Student: The site on cellulose synthase subunit D from Nevskiaceae mixes greasy side chains, charged ones and exposed loop backbone. How can a nanobody satisfy all of these without burying a polar group unpaired? Here are the sequences, each numbered sequentially, with no antibody numbering scheme.

Target: MPEEARSQMDPRSLDYLKQRRPSETVEPLLRALSAELATQVPEGQLRALAYLAGRRFGTQQSIGEIRTLVEFEAFANDVLGRLDWGWMSIEEGTGAVDILHGCAPLQRWFGDGGVPWAPGFFEGMYAEWMRQLGAGERLDVRQILGGTGSAEVMRFRLAHESSFGQ

Starting nanobody: QVQLVESGGGVVQAGGSLRLSCAASGSTSGIRTAAWYRQAPGNVRRLVAAIPVIINIPNYEDSVRGRFTISRDNAENTVSLQMNSLKPEDTAIYYCNVTRSHDGRIDEGSSWGQGTQVTVSS

A model of the two together, with the target as the first chain:
Amino acid sequence: MPEEARSQMDPRSLDYLKQRRPSETVEPLLRALSAELATQVPEGQLRALAYLAGRRFGTQQSIGEIRTLVEFEAFANDVLGRLDWGWMSIEEGTGAVDILHGCAPLQRWFGDGGVPWAPGFFEGMYAEWMRQLGAGERLDVRQILGGTGSAEVMRFRLAHESSFGQ
Amino acid sequence: QVQLVESGGGVVQAGGSLRLSCAASGSTSGIRTAAWYRQAPGNVRRLVAAIPVIINIPNYEDSVRGRFTISRDNAENTVSLQMNSLKPEDTAIYYCNVTRSHDGRIDEGSSWGQGTQVTVSS
């Protein structure tokens, strides 16, 4: 919101917003919605929708003038930190880049039933950001299950689409 | 503006190898991707290999995967294409290409070299 638009706000609305705590009421809503979606929509379709939502979010959060992966880490952690979506770190490998993402609030928001599909959102978000960094259409981001050693840490891999199984 | 100069083309027997090189000069900041394209007589220019500047993950056309290797030297502002196990169907003019960033988005505008001929004899 522009500052002039904000200055036109009713003082009672401003008082409400100043006193607003981090929203615990949003989490029960998300959990209830997620539970109903899990009964109505196959898990794979939920994950595909989450992926598309993640790409849309990534488009809305353009990377700006980034010249190194260190600068990308800083950008991504700034976005995640402002939203309380956890932390991320890059691990470079031969022919792949891995993204560790810790403390994402997926279970808090969607309950245990969301854990199998909600990571698709971050697959889409990171895929879009990697596209903005110059990754070609044949590269994609997918979660790699296991191997993190910590339950709160997810691993995502940017690599050629053919490397993700046939 | 970016100027690209290709070198390393030539005539080689099938099964042989060539190494193409592309040197970039001028305003090279903001380049997101470097690539090699090729154009055979009567055909459109097609992507052979690409490599992002920031992300060291090459991408290859299926017909050259395993035979060609694209690499970058950021300190020298060069991109190279090692071509092994060459086949007559690899005969083409090879073009170096870079794609630039504009305000943090991939810019469809790109810069091209003048091309270098590769001819593979049977």

Tutor: The structures and outcomes we discuss are all computed, with no assay behind them. At the start, the binder's CDR1 hydrogen-bonds to target backbone through R32 and T33. In CDR2, I54 lies against target residues 67 to 69, while I55 and I57 cover a hydrophobic patch that includes the target's M130, L133, L139 and L158. Each variant is compared with the best design so far, the parent sequence.

Student: If we swap in N56T, does the binder hold onto the target any differently?

Tutor: Yes, it is predicted to lose hold. N56 in CDR2 has no steady contact, and threonine only grazes the target's E92. Meanwhile, binder N59 loses its hydrogen bond to target H160, and binder I106 leaves Q132. A β-branched residue may suit this loop's shape poorly. We keep asparagine.

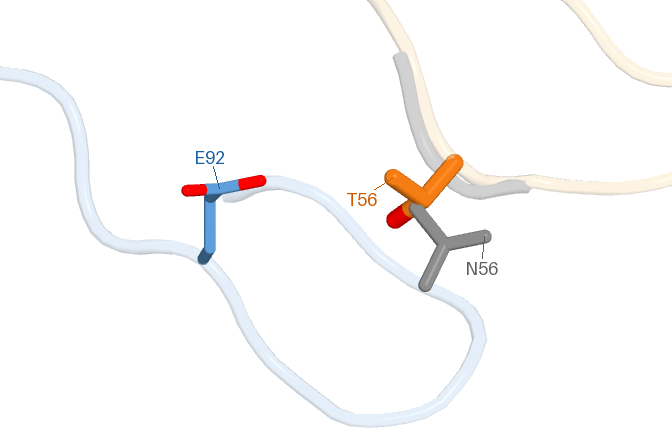
N56T near target E92, with the old side chain in gray, the new one in orange and target residues in blue. Each close-up shows one of several predicted models, with close polar atoms joined by dashes; the text goes by what most predictions agree on, which may be fewer bonds.

Student: Does G30F weaken or strengthen the association?

Tutor: It strengthens the modelled association. The CDR1 glycine has no lasting contact, whereas phenylalanine rests against target E65, probably using the nonpolar stretch of that side chain. Other contacts rearrange, with binder D103 gaining a hydrogen bond to target S62. G30F joins the parent sequence.

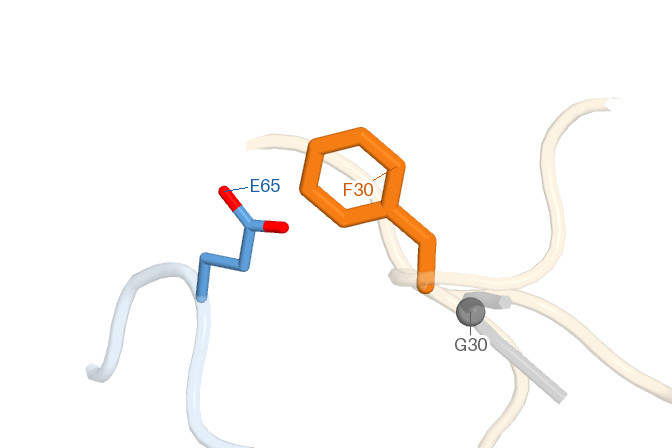
G30F beside target E65.

Student: True or false: I54T+N59D+D103Q makes it a weaker binder.

Tutor: False; predicted binding barely shifts. T54 keeps isoleucine's neighbors and adds a hydrogen bond to the backbone of target R67. D59 trades contact with target H160 for a salt bridge to R138, and Q103 still bonds to S62, now through backbone. The new polar pairings may only repay the cost of shedding water. None of these swaps is kept.

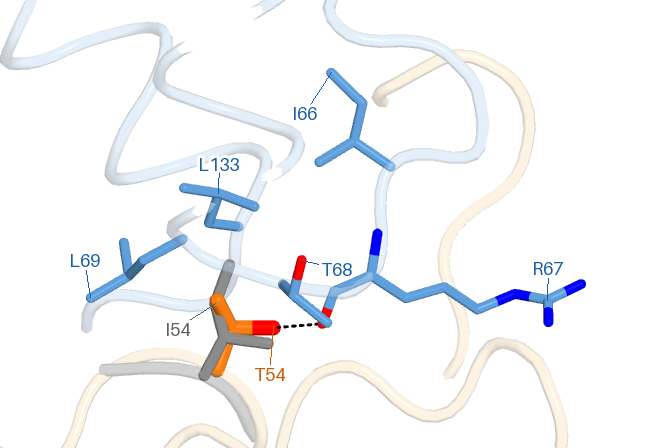
I54T among target I66, R67, T68, L69 and L133.

Student: How does binding shift, if at all, with R32Y+P52G+I106Y?

Tutor: The prediction shifts downward. Binder R32 hydrogen-bonds to the backbone of target G64, I66 and Q132, while tyrosine merely brushes the area. G52 loosens proline's contact with target G134, and Y106 loses isoleucine's faint touch on R131 and Q132. Losing the arginine's bonds is a plausible cause, though the swaps come together. The parent sequence stands.

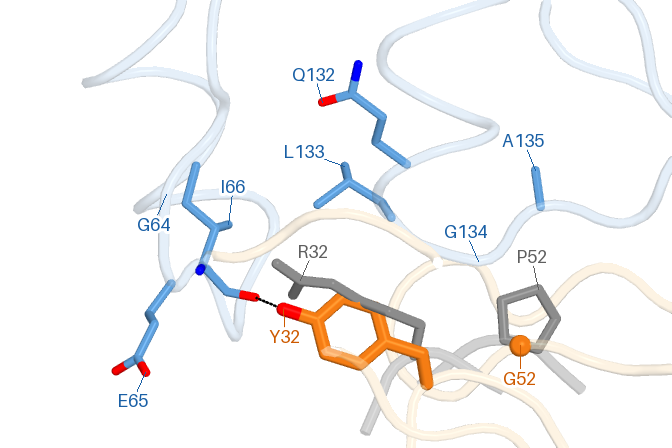
R32Y and P52G near target G64 to I66 and Q132 to A135.

Student: With I54Y+D103V, does the binder hold on any differently?

Tutor: Yes, it is predicted to lose much of its hold, and no reliable bound arrangement emerges. In the parent sequence, I54 fits against target R67, T68 and L133, where tyrosine may be too bulky. Valine also lacks the carboxylate that D103 offers target S62. With no new contacts to read, both are conjectures, and we drop the pair.

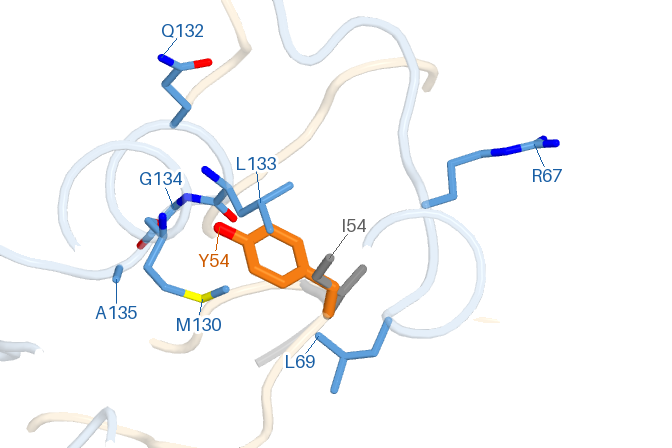
I54Y laid onto the earlier design's pose, near target R67, L69, M130 and L133.

Student: Does R32Y+I57V+S101R weaken or strengthen the association?

Tutor: It weakens the computed association, and the binder shifts position. Y32 now bonds to target backbone at R131, Q132 and G134, but gives up G64 and I66. R101 in CDR3 bonds to the backbone of G64 and Q132, far more than serine manages. V57 keeps most of isoleucine's hydrophobic neighbors. Yet binder T33 loses its bond to G134 and F30 leaves E65, so the new bonds may not compensate for the displacement. Nothing carries forward.

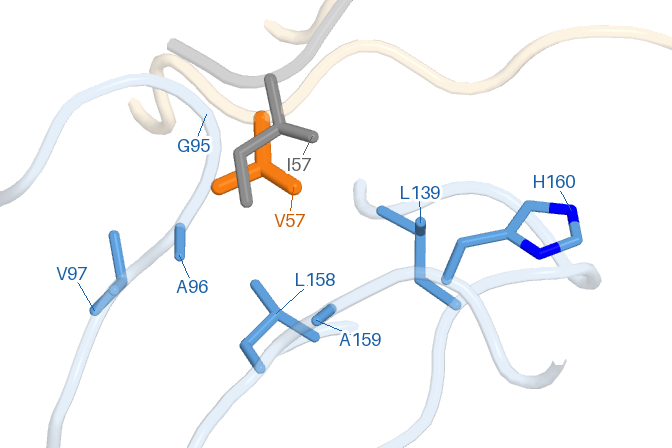
I57V among target G95, A96, V97, L139, L158 and H160.

Student: True or false: I54V+S101I weakens the binder.

Tutor: False; it is predicted to bind more strongly. V54 retains contact with target R67, T68 and L133 and adds L69, so a smaller branched side chain appears sufficient. I101 settles against target Q132, which serine only skims. Binder N77 gains a hydrogen bond to R67, while D103 loses its bond to S62. Closer nonpolar fit is a reasonable explanation, though neither swap can take the credit alone. Both enter the parent sequence.

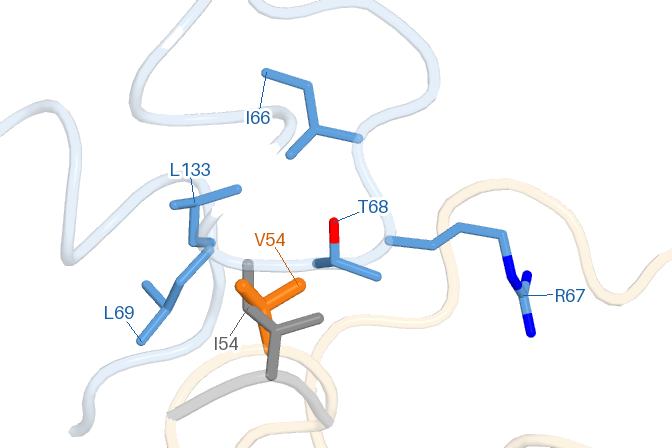
I54V among target I66, R67, T68, L69 and L133.

Student: Can you tell me how binding shifts with N59Y?

Tutor: It hardly moves in the prediction. Asparagine touches target H160; tyrosine keeps that contact and also lies along R138 and hydrogen-bonds to it. However, the bonds from binder P58's backbone to H160 and from N77 to R67 disappear, perhaps cancelling the gain. The parent sequence is unchanged.

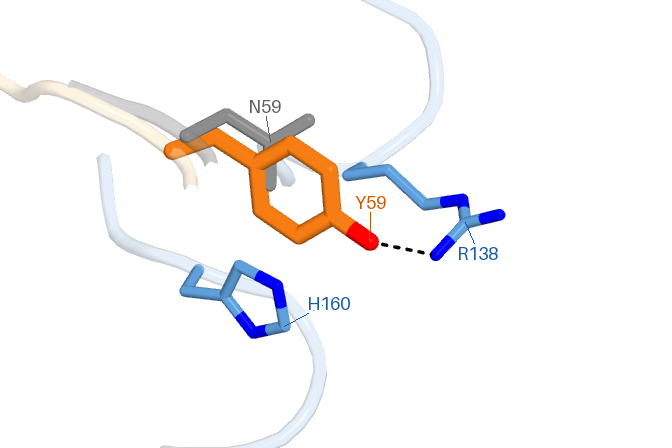
N59Y with target R138 and H160.

Student: If we swap in F30R, does the hold change?

Tutor: Yes, the modelled hold loosens. Arginine forms a salt bridge with target E65 but lacks phenylalanine's contact with G64. Binder S29 loses its own hydrogen bond to E65, and the P58 and N77 bonds go too. An exposed salt bridge may be worth less here than a ring covering the loop. F30 stays.

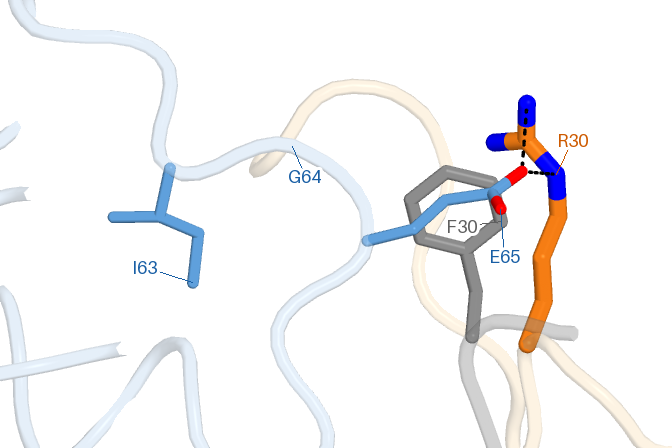
F30R beside target I63, G64 and E65.

Student: Does S29Y weaken or strengthen the association?

Tutor: It weakens it, by prediction. Tyrosine exchanges serine's hydrogen bond with target E65 for contact with R67. Neighboring F30 slips off G64, and the P58 and N77 bonds again vanish. A small hydroxyl side chain seems to suit this part of CDR1 better, so S29 remains.

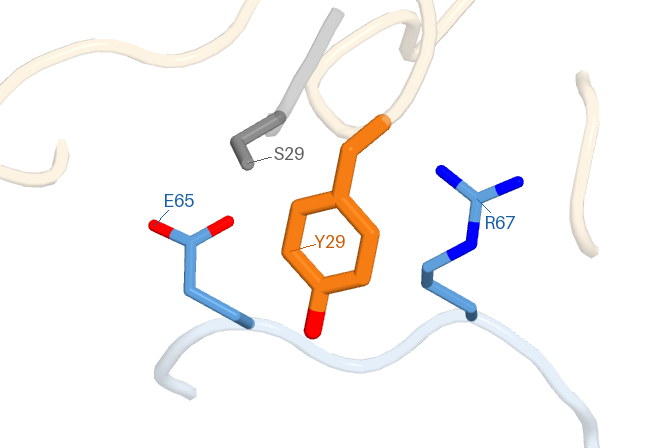
S29Y with target E65 and R67.

Student: True or false: N56G+N59Y+T99K makes it a weaker binder.

Tutor: False; the computed binding is stronger. Y59 leaves target H160 to lie against R138 and L139. Binder positions 56 and 99 make no steady contact before or after, yet V54 now reaches target I66 and I55 reaches A135. Since N59Y alone makes little difference, the gain probably needs at least one of the other swaps. Glycine might let CDR2 bend in a way threonine resists, but the contacts cannot establish that. The P58 and N77 bonds are lost here too, so they seem dispensable. All three swaps join the parent sequence.

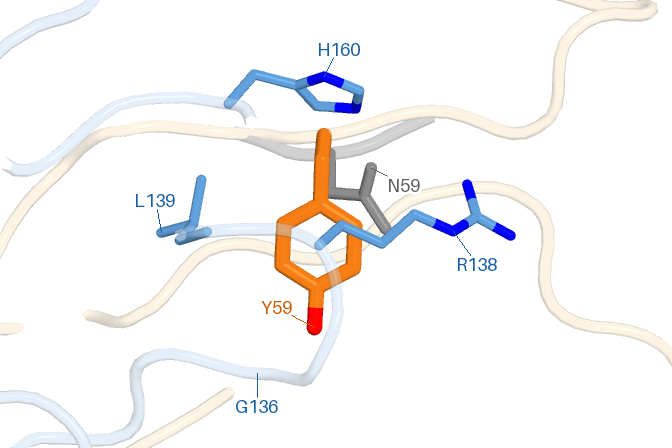
N59Y near target G136, R138, L139 and H160.

Student: How does binding shift with R105D+E108P?

Tutor: Downward, in the prediction. Neither CDR3 position has steady contact with the target in either version, and the only change is that binder P52 gains target A135. The contacts do not explain the decline; altered charge or a stiffer loop might. We leave both swaps out.

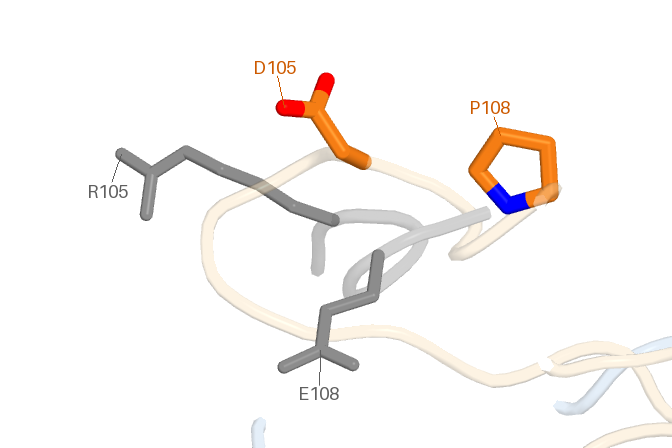
R105D and E108P, with the old binder laid onto the new pose and no target residue close enough to draw.

Student: With P58A, does the binder hold on any differently?

Tutor: Not really; the predicted hold is about the same. Neither residue has a steady target contact, and CDR2 apparently manages without this proline's rigidity. The parent sequence keeps P58.

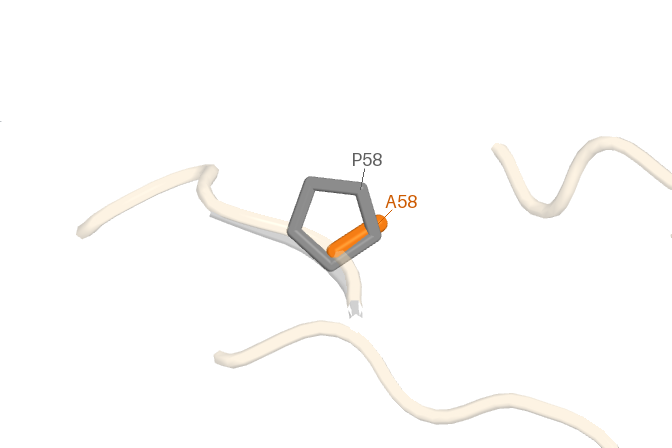
P58A, with no target residue near enough to draw.

Student: Does P58A+D103G weaken or strengthen the association?

Tutor: It is predicted to do neither. A58 again stays clear of the target. D103 by now only grazes target S62, and glycine lightly touches S62, I63 and Q132, so the aspartate appears to add little in this design. Neither swap is adopted.

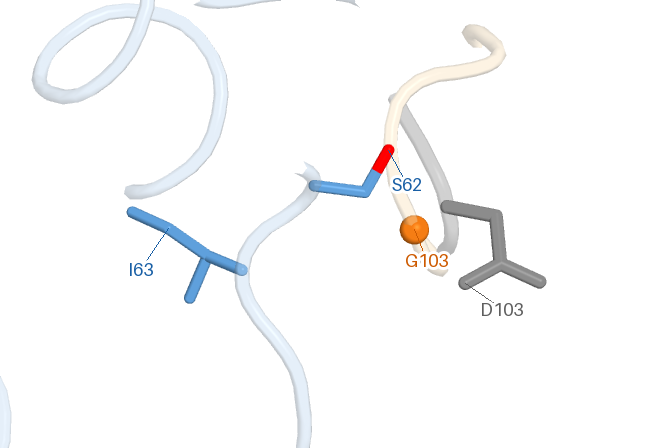
D103G near target S62 and I63.

Student: True or false: R32W+Y59Q makes it a weaker binder.

Tutor: True; predicted binding is far weaker, with no trustworthy placement on the target. Tryptophan is rigid and bulky, and is unlikely to reproduce R32's bonds to the backbone of target G64, I66 and Q132. Glutamine removes the ring lying against target R138 and L139. Either swap could contribute, and both are rejected.

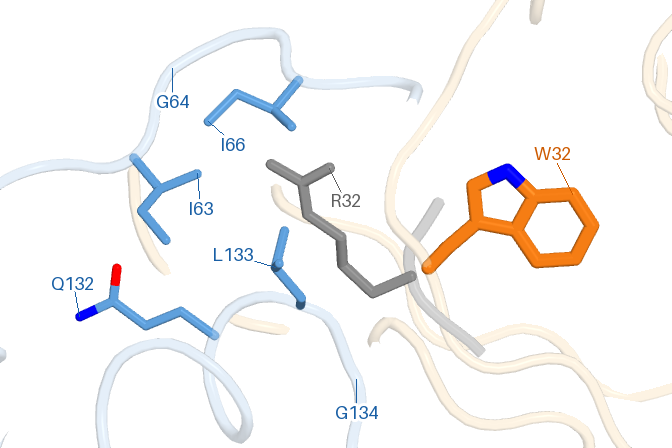
R32W laid onto the earlier design's pose, near target I63, G64, I66, Q132, L133 and G134.

Student: Which design is best overall?

Tutor: The one carrying G30F+I54V+N56G+N59Y+T99K+S101I. It is predicted to bind far better than the start, with a confidently modelled interface.

Final nanobody: QVQLVESGGGVVQAGGSLRLSCAASGSTSFIRTAAWYRQAPGNVRRLVAAIPVVIGIPYYEDSVRGRFTISRDNAENTVSLQMNSLKPEDTAIYYCNVKRIHDGRIDEGSSWGQGTQVTVSS

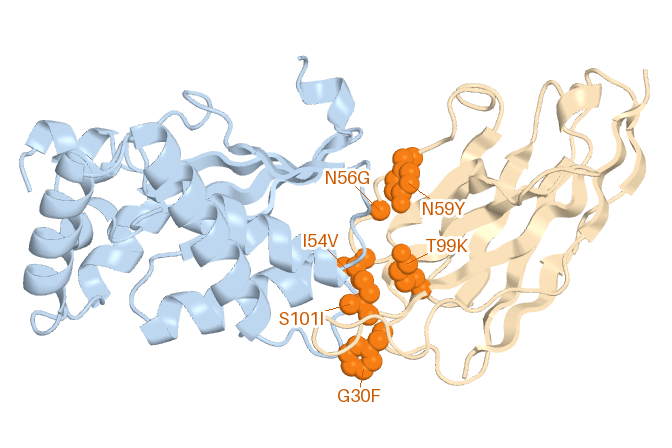
The whole final complex, with the target in pale blue, the binder in pale orange and side chains that differ from the start as orange spheres.

Student: So what does this target want from a binder?

Tutor: The predictions favor hydrogen bonds to its exposed backbone, surrounded by well-fitted nonpolar contacts. In CDR1, that means a small hydroxyl at 29 for target E65, an aromatic ring at 30 over G64 and E65, R32 reaching the backbone of G64, I66 and Q132, and T33 bonding to G134.

In CDR2, they favor a compact branched residue at 54, with isoleucines at 55 and 57 covering the target patch around M130, L133, L139 and L158. Binder Y59 against target R138 and L139 is favored together with G56 and K99, and I101 against Q132 together with V54. Binder positions 58 and 103 look tolerant.

They disfavor tyrosine at 29, arginine in place of F30 and threonine at 56. Aromatics at 32 or 54 and the R105D+E108P pair also look risky, though that evidence comes only from combined swaps. Added salt bridges bring no predicted gain in these variants, so charge pairing is a poor reason to give up a close fit.